Case study: a minibinder for hydantoin racemase HyuE

The target is the bacterial enzyme hydantoin racemase HyuE, a member of a family that interconverts the mirror-image forms of hydantoins. The sequence used here may be one domain of it. The binder is a 63-residue minibinder.

Target sequence: MSHILLINPNTSSATTQMMVEIARAWFAQAMAAPPAVVGATVTRGAPMIIDEDDLAVAAEAICDADMLRLAGGADGVIVGAFGDPGIEALRAHLSVPVVGIGEASMHAAAAGRRRFGIATTTPRLAASISASVRRQGLDELFTGARFTEGDPRALGGTPQQQEDLLAGAVDTCIRADGAQAVIIGGGPLGEAARALGQRFPIPVIGPVPAACEAMSQALRYCPAA

Starting design: METREERFERYFKIAKKEYEDWLGYEFDEEDYELLRKGFFAFFYNGNPQVDIYDEFKERKKRR

Backbone model:
Amino acid sequence: MSHILLINPNTSSATTQMMVEIARAWFAQAMAAPPAVVGATVTRGAPMIIDEDDLAVAAEAICDADMLRLAGGADGVIVGAFGDPGIEALRAHLSVPVVGIGEASMHAAAAGRRRFGIATTTPRLAASISASVRRQGLDELFTGARFTEGDPRALGGTPQQQEDLLAGAVDTCIRADGAQAVIIGGGPLGEAARALGQRFPIPVIGPVPAACEAMSQALRYCPAA
Amino acid sequence: METREERFERYFKIAKKEYEDWLGYEFDEEDYELLRKGFFAFFYNGNPQVDIYDEFKERKKRR
């Protein structure tokens, strides 16, 4: 049976389930006969990747023996952290397509040589974001990262209020920086990217959906399956 | 049928248990409220709450 393995490089199985459910929804909407999506959560590291040390541990953990065994049984693998930790090493071990949500979102945003920005929650990741853009060779198209303002806990408890925080960062990417597409960076993307896409005249890119689209294209070009 | 709020509660229970295991102790009321507020933002907008995670890293060091 065809299945895609989504590996979460942090130790949060809640985050794995969220990303798997986003991917399942994408494939169900995009295809009459969608592949199954199976989640895997690494067993060492931190429950959230917030700095370069966490990212380095995640890069090692994704190539642990239990992860490689699970990946060997899959028809494709998605790496579920924006920094794409360990993706080159994972590809070296596997013969199936491997897609990172970071690389997939950047290439989706830059399609047609669009200038693109990244909207996310904390300036602390700015250097890591810039390094990821450089690894993809997309520096000339990158307009910069913008970050949500204020404590989202203080703005409170409705989905609309959380969407409005992201909308502010997206608006700044467009209005101040001239972005022609905006990636919603960090963590799994729920309903917010779809809703934000309806509010703005340019593409708003969700990282998990972008990886699913890249994976669907890669599987069409893998005839051995 | 699972509502969106029921999904939030389901995922939050898993996250709370994982943070308690990582920290090595059960949450008090402050820990609970901190994670719940941060996870709400994470669930509805998908972005990590780095400042909340930093707070828990500091709490882990005190153990």
């Amino acid at each position: 049976m065809s299945h895609i393995l989504l590996i979460n490089p942090n130790t949060s199985s809640a985050t794995t389930q969220m990303m798997v459910e986003i991917a399942r929804a994408w494939f169900a909407q995009a295809m009459a006969a969608p592949p199954a999506v199976v989640g895997a959560t690494v067993t060492r590291g931190a429950p959230m990747i917030i700095d370069e040390d966490d990212l380095a541990v995640a890069a090692e953990a994704i190539c642990d023996a239990d992860m490689l065994r699970l990946a060997g049984g899959a028809d494709g693998v998605i790496v579920g952290a924006f920094g794409d930790p360990g993706i080159e090493a994972l590809r070296a071990h596997l013969s199936v397509p491997v897609v990172g949500i970071g690389e997939a979102s950047m290439h989706a945003a830059a399609a047609g040589r669009r200038r693109f920005g990244i909207a996310t929650t904390t300036p602390r990741l700015a250097a890591s974001i810039s390094a990821s853009v450089r690894r993809q060779g997309l520096d000339e198209l990158f307009t910069g990262a913008r970050f949500t303002e204020g404590d989202p806990r203080a703005l409170g408890g409705t989905p609309q209020q959380q969407e409005d925080l992201l909308a502010g960062a997206v608006d700044t990417c467009i209005r101040a920086d001239g972005a022609q597409a905006v990636i919603i960076g960090g963590g799994p993307l729920g309903e917010a990217a779809r809703a934000l896409g309806q509010r703005f005249p340019i593409p708003v890119i969700g990282p998990v959906p972008a990886a699913c689209e890249a994976m669907s294209q890669a599987l069409r070009y893998c005839p051995a399956a | 049928m699972e509502t969106r709020e029921e999904r939030f509660e389901r995922y939050f229970k898993i996250a709370k248990k994982e943070y308690e295991d990582w920290l090595g102790y059960e949450f008090d009321e402050e820990d609970y409220e901190l994670l719940r507020k941060g996870f709400f933002a994470f669930f509805y907008n998908g972005n990590p709450q780095v400042d909340i995670y930093d707070e828990f890293k500091e709490r882990k060091k005190r153990r």

Each effect on binding described below is a computed judgment, resting on how a structure prediction model rated the interface. The structures are modelled too; nothing was measured, and whether any of these designs really binds is unknown.

The site on the target mixes helices and loops. One patch is S13, A14, Q17, M18 and E21. Nearby loops supply the nonpolar P47, M48 and I50, and R124 adds a positive charge. Another helix offers P159, Q162, E163 and L166. Acidic side chains, among them E21, D51, D54, E163 and E191, are scattered across the surface.

In the starting model, the binder's helix 1 lies along the S13 to E21 patch, helix 2 brings a run of aromatic residues toward M18, P159 and Q162, and helix 3 sits near I50 and R124. In each design below, mutations are made to the running best, which at first is the starting design.

Design 1. The mutation is Y44->Q, in helix 2, and it is computed to be unfavorable. In the running best, Y44 lies against the target's P159 and Q162. The model finds no reliable placement for Q44. A likely reason is the loss of the aromatic ring, which offers P159 a broad nonpolar face that glutamine lacks. The starting design remains the running best.

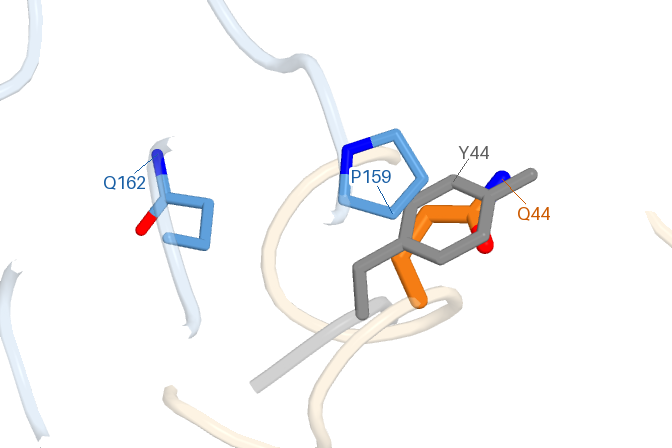
Close-up of Y44->Q near the target's P159 and Q162, with the old side chain in gray, the new one in orange and the target's residues in blue. These views use one predicted model apiece and draw its polar contacts as dashes; the text counts only contacts that most of the models share.

Design 2. Two mutations come together, A15->Q in helix 1 and F42->A in helix 2. The pair is computed to be unfavorable. Before the change, A15 only grazes the target's A14, while F42 fills a spot beside T15, M18 and P188. Neither replacement is placed with confidence. Alanine is much smaller than phenylalanine, which may leave M18 and P188 poorly covered, but the design cannot say which mutation does the harm. The running best is unchanged.

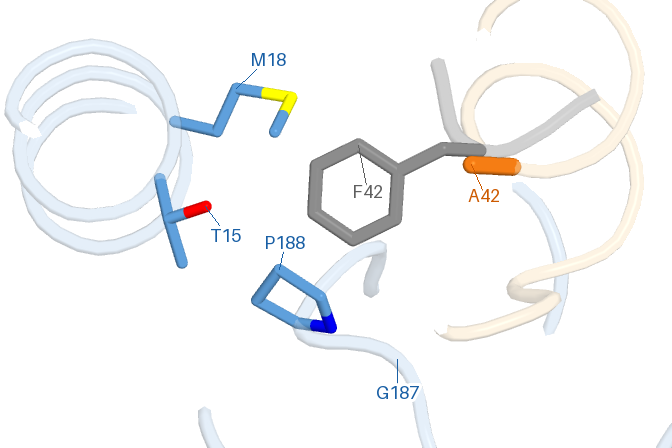
Close-up of F42->A near the target's T15, M18, G187 and P188.

Design 3. N45->S, at the end of helix 2, is computed to be favorable. N45 hydrogen-bonds to the target's Q162 and also touches L166. S45 keeps the hydrogen bond to Q162 and gives up the L166 contact. Perhaps the smaller polar side chain is enough for Q162 and puts less polar bulk near L166. Elsewhere, the binder's I14 now meets S13 and its F39 meets A14. This design becomes the running best.

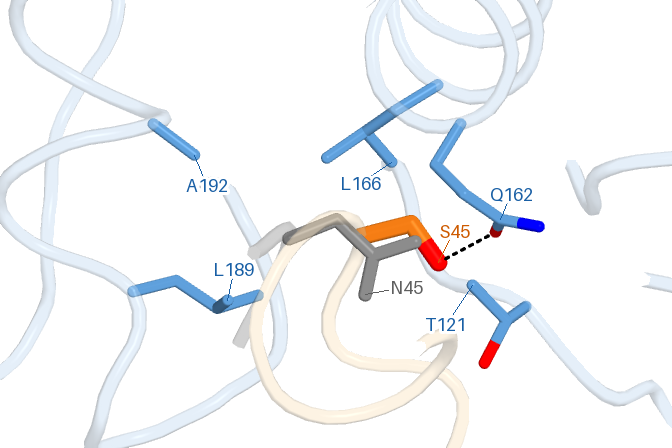
Close-up of N45->S near the target's T121, Q162, L166, L189 and A192.

Design 4. F39->A, in helix 2, is computed to be strongly unfavorable. F39 rests on the target's A14 in the running best, and A39 has no dependable position in the model. The loss of a large aromatic side chain is the simplest explanation, although a single modest contact seems little to account for so large an effect. The running best stays with F39.

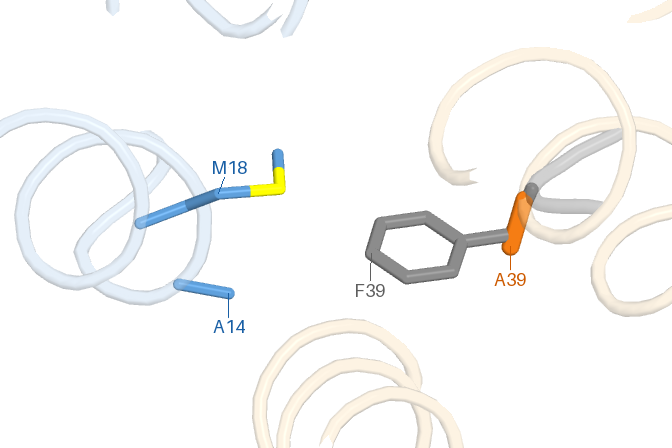
Close-up of F39->A near the target's A14 and M18.

Design 5. P48->V, in the loop between helices 2 and 3, is computed to be favorable. P48 touches the target's T121 and T122. V48 keeps T121, lets go of T122, and reaches the target's M48 and I50. Valine is nonpolar, so these two nonpolar neighbors plausibly suit it. The gain comes despite the loss of three contacts elsewhere: I14 with S13, F39 with A14, and F42 with M18. This design is the new running best.

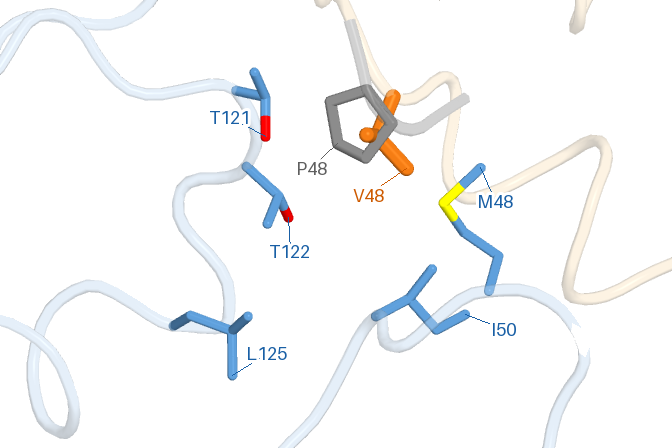
Close-up of P48->V near the target's M48, I50, T121, T122 and L125.

Design 6. Y19->W, in helix 1, is computed to be neutral, about level with the running best. Y19 sits against the target's P47; W19 does the same and also touches M48. Other binder residues pick up contacts as well: W22 with A46, F40 with G156, and V50 with E149. Since both side chains are aromatic, the swap may simply exchange one suitable ring for another. The mutation is not carried forward.

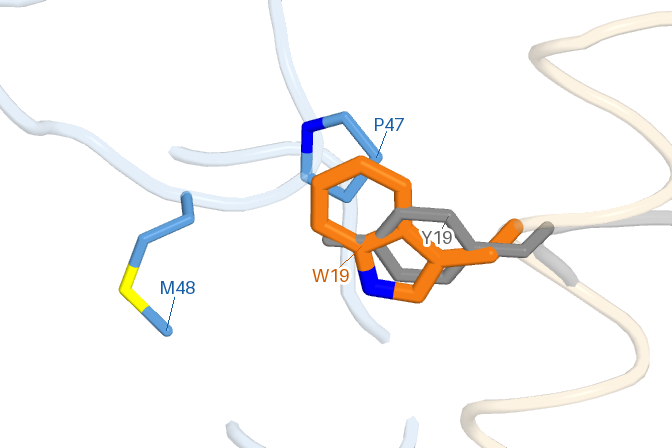
Close-up of Y19->W near the target's P47 and M48.

Design 7. R7->N in helix 1 is paired with F42->Y in helix 2, and together they are computed to be strongly unfavorable. R7 forms a salt bridge with the target's E191, whereas N7 finds no lasting partner there. Y42 keeps F42's contacts with M48 and P188 and adds a hydrogen bond to T15. Asparagine carries no charge to pair with E191, which may explain part of the loss, but the two effects are not separated. The running best stays in place.

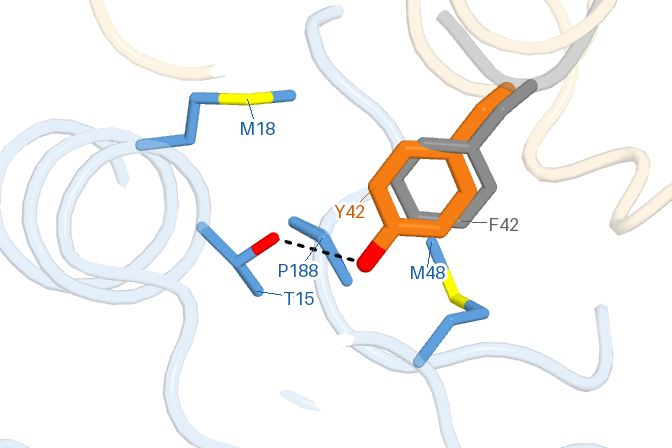
Close-up of F42->Y near the target's T15, M18, M48 and P188.

Design 8. S45->G returns to the end of helix 2 and is computed to be unfavorable. S45 hydrogen-bonds to the target's Q162. G45 has no side chain to do so, and makes only faint contact with T121, T148, Q162, L166 and L189. That missing polar group is the likely cause. New contacts from F42 to M18 and from Q49 to M48 do not make up for it, and V50 loses R124. S45 is retained in the running best.

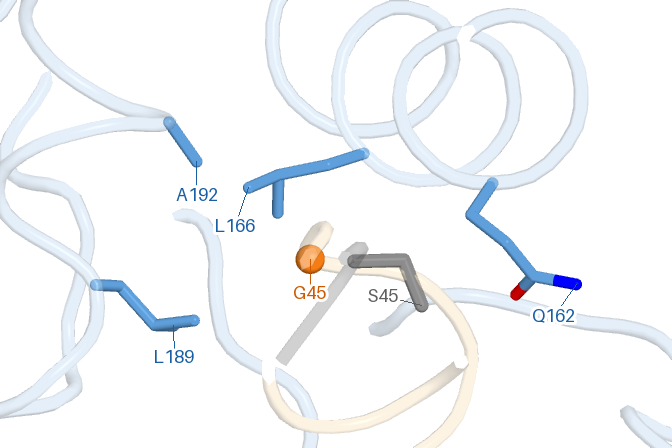
Close-up of S45->G near the target's Q162, L166, L189 and A192.

Design 9. S45->F is combined with N47->L in the following loop. The pair is computed to be strongly unfavorable. F45 spreads over the target's P159, Q162, E163, L166 and A192 but gives up S45's hydrogen bond to Q162. L47 likewise loses N47's hydrogen bond to the backbone of T148, and lies against T121 and L166 instead. Replacing two polar side chains with nonpolar ones may cost more than the added contact returns, though their shares are unknown. Neither mutation is kept.

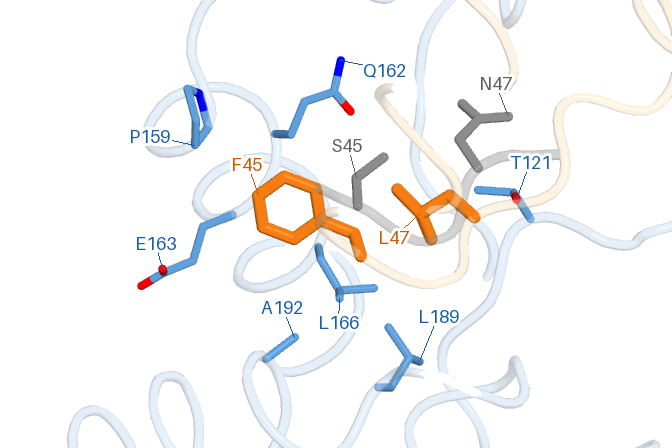
Close-up of S45->F and N47->L near the target's T121, P159, Q162, E163, L166, L189 and A192.

Design 10. R10->H, in helix 1, is computed to be neutral. R10 forms a salt bridge with the target's E21, and H10 makes no lasting contact. R4 also loses its salt bridge with E163, while Y11 gains A14 and F40 gains G156. The model therefore seems to give the R10 charge pair little weight, perhaps because Y11 still reaches E21. The running best keeps R10.

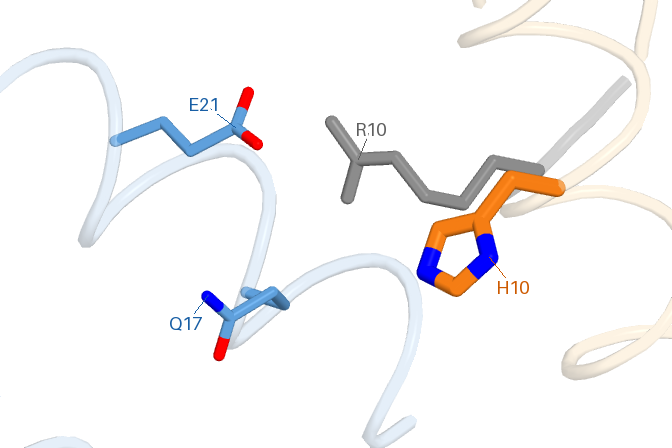
Close-up of R10->H near the target's Q17 and E21.

Design 11. S45->E is made together with D54->E in helix 3, and the pair is computed to be strongly unfavorable. E45 touches the target's Q162 and L166 but loses the hydrogen bond that S45 makes to Q162. E54 preserves the salt bridge that the binder's D54 makes with R124. The larger, charged side chain at position 45 is a plausible problem, given L166 beside it, but the pairing leaves the blame unsettled. The running best does not change.

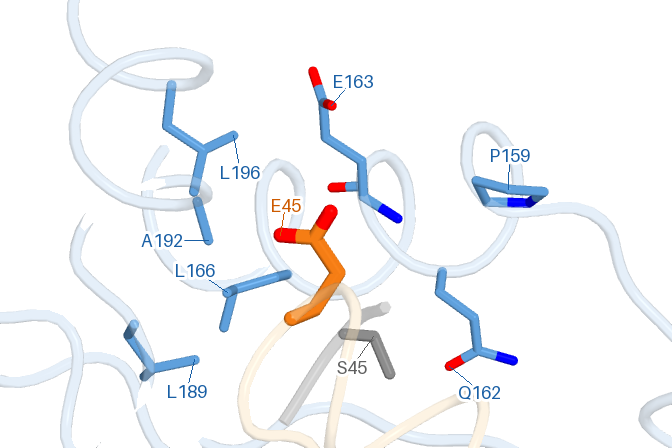
Close-up of S45->E near the target's P159, Q162, E163, L166, L189, A192 and L196.

Design 12. Y44->Q is tried again, now on a running best that carries S45 and V48. It is computed to be strongly unfavorable. This time Q44 is placed, and it touches the same target residues as Y44, P159 and Q162. Matching contacts do not mean matching quality: the absent aromatic ring remains the likeliest reason, as in design 1. F39 gains A14 and F42 gains T15 and M18, while R4 loses E163. Y44 stays in the running best.

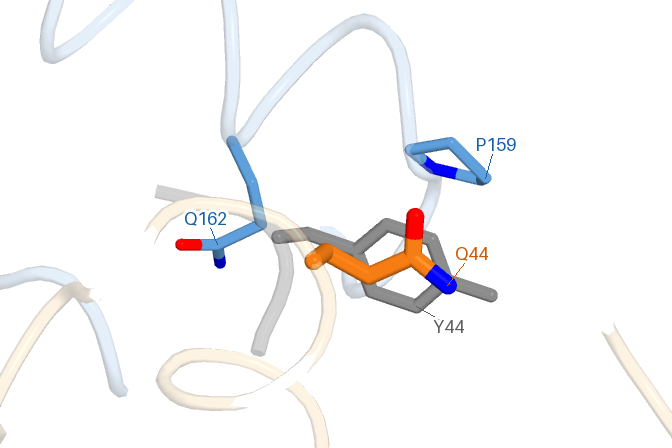
Close-up of Y44->Q, on the later running best, near the target's P159 and Q162.

Design 13. Y19->F, in helix 1, is computed to be neutral. F19 rests on the target's P47 just as Y19 does. The two side chains differ only by a hydroxyl group, which makes no recorded contact with the target, so a small effect is unsurprising. Elsewhere F42 gains T15 and M18, and N47 gains a hydrogen bond to T148. Y19 remains in the running best.

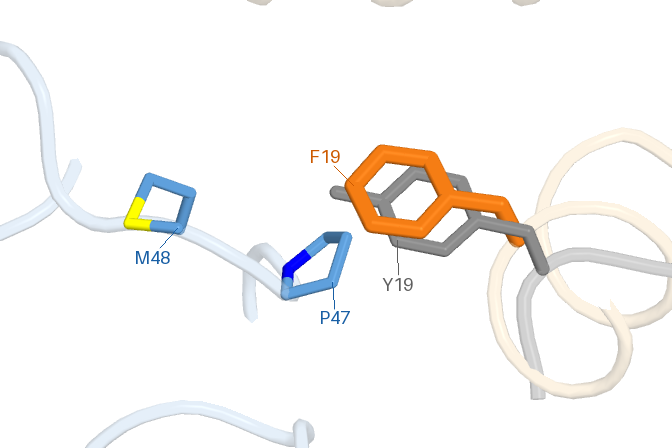
Close-up of Y19->F near the target's P47 and M48.

Design 14. Y11->R, in helix 1, is computed to be strongly unfavorable. Y11 lies across the target's Q17, M18 and E21, and hydrogen-bonds to E21. Arginine could in principle pair with the acidic E21, yet the model gives R11 no trustworthy position. Loss of the aromatic surface beside M18 is a reasonable explanation. The running best keeps Y11.

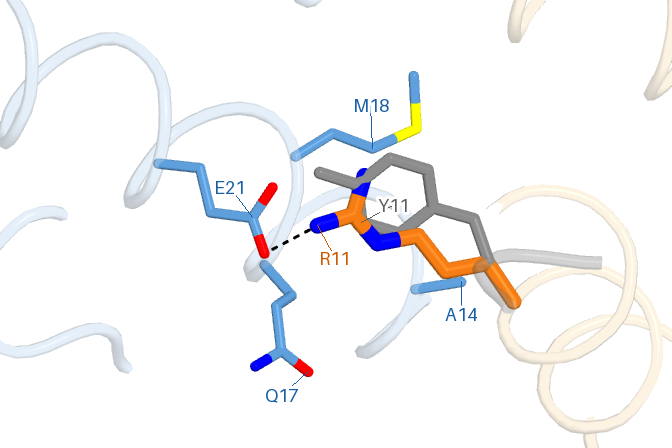
Close-up of Y11->R near the target's A14, Q17, M18 and E21.

Design 15. V50->Y, at the start of helix 3, is computed to be unfavorable. V50 touches the target's I50 and R124. Y50 holds both, adds T122, P123 and E149, and forms hydrogen bonds to T122 and to the backbone of R124. N47 gains E149 too. On contacts alone this looks like an improvement, so they do not explain the result. The running best keeps V50.

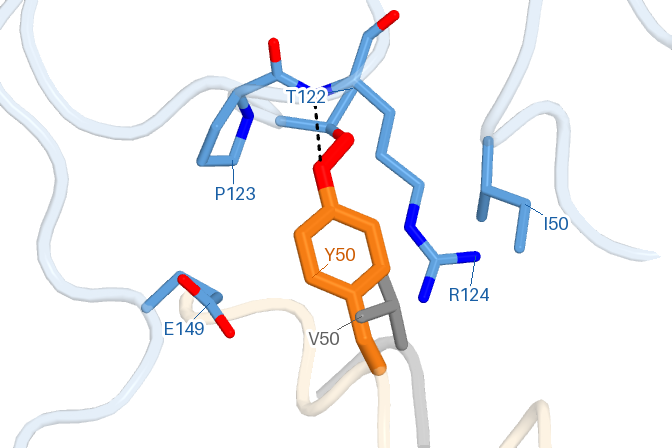
Close-up of V50->Y near the target's I50, T122, P123, R124 and E149.

Design 16. E18->D in helix 1 is joined with V50->P at the start of helix 3. The pair is computed to be strongly favorable. D18 retains every hydrogen bond E18 makes, to S12, to S13 and to the backbone of S13 and A14. P50 leaves the target's I50, stays on R124 and adds E149. Elsewhere I14 gains S13, W22 gains A46, and N47 gains a hydrogen bond to T148. Aspartate has the same charge as glutamate, which may be why its contacts survive, but nothing here shows which mutation brings the gain, or why it is so large. This design becomes the running best.

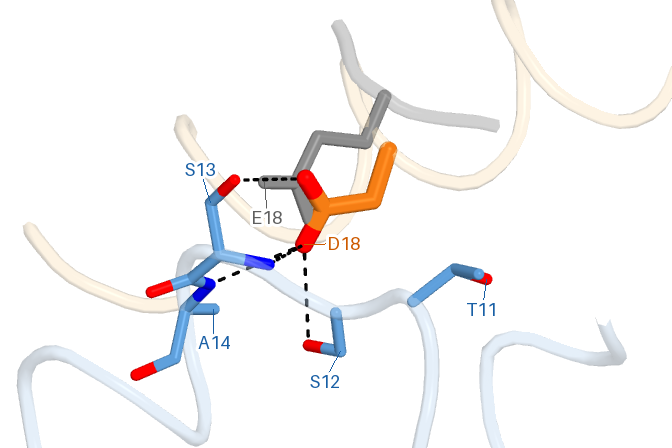
Close-up of E18->D near the target's T11, S12, S13 and A14.

Design 17. K57->P and K61->R, both in helix 3, are computed to be strongly unfavorable together. K57 touches the target's I50 and forms salt bridges with the target's D51 and D54; P57 makes no lasting contact. Position 61 has no steady partner before or after. The whole binder also shifts: D18 loses S12, Y19 loses P47, and W22 trades A46 for T11. Proline has no charge to offer the two aspartates, a likely part of the loss, though the mutations were not tried apart. The running best stands.

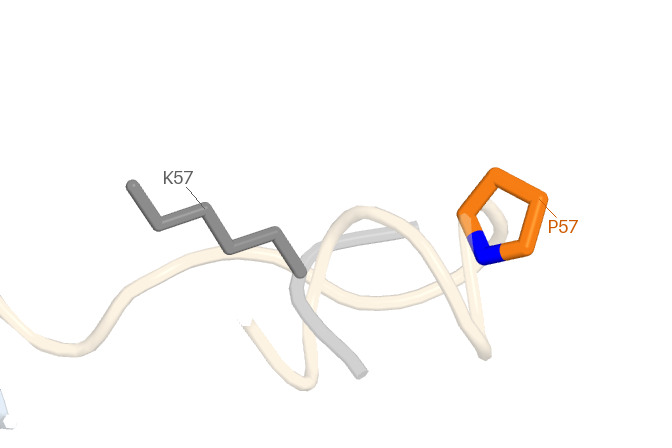
Close-up of K57->P, with the old binder laid onto the new pose and no target residue close enough to be drawn.

Design 18. Y19->R in helix 1 accompanies F43->Q in helix 2, and the pair is computed to be strongly unfavorable. Y19 rests on the target's P47 and F43 on M18. Neither R19 nor Q43 is placed reliably. Both mutations swap an aromatic ring for a polar side chain beside a nonpolar residue, which may be the trouble, but their separate contributions are unknown. The running best is not replaced.

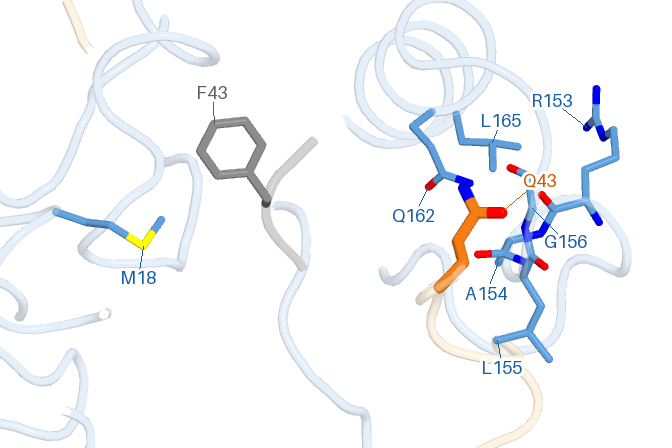
Close-up of F43->Q, with the variant laid onto the earlier design's pose, near the target's M18, R153, A154, L155, G156, Q162 and L165.

The overall best is design 16, which differs from the starting design by E18->D, N45->S, P48->V and V50->P. It is computed to be far more favorable than the start.

Final design: METREERFERYFKIAKKDYEDWLGYEFDEEDYELLRKGFFAFFYSGNVQPDIYDEFKERKKRR

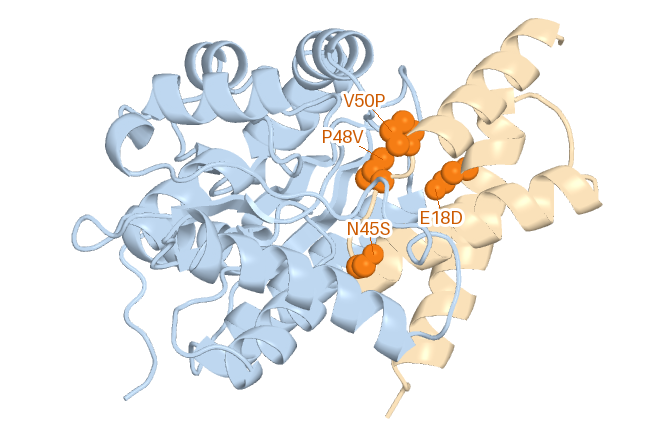
The whole final complex, with the target in pale blue, the binder in pale orange and the side chains that differ from the start shown as orange spheres.

What this target wants from a binder, as far as the predictions go, is first a set of well-placed aromatic rings. Y11 against Q17, M18 and E21, F39 near A14 and M18, and Y44 on P159 and Q162 each fare worse in the model when replaced alone. Position 19, over P47, accepts Y, W or F about equally; arginine there was tried only alongside F43->Q, so its cost is uncertain. F42 also looks worth keeping, but both of its replacements came with a second mutation.

Position 45, facing Q162, favors a small side chain that can hydrogen-bond. Serine is predicted to do better than asparagine or glycine, and the designs with phenylalanine or glutamate there also fare badly, though each carries another mutation. Position 48 favors the nonpolar valine over proline, beside the target's M48 and I50.

Charge calls for more care. Positive side chains at positions 7 and 57 face acidic target residues, and losing them coincides with large predicted losses, always in company with another mutation. R10 faces E21, yet histidine does about as well there. An acidic residue at position 18 suits S12 and S13, and D18 makes the same contacts as E18. At position 50, tyrosine is unfavorable despite its many contacts, while proline appears only in the favorable pair with D18.

The predictions therefore favor keeping the rings at 11, 39 and 44, keeping position 45 small and polar, and being wary of stripping positive charge from positions 7 and 57. They also warn against judging a mutation by how much it touches: Y50 gains contacts and Q44 can match those of Y44, yet both are computed to be unfavorable.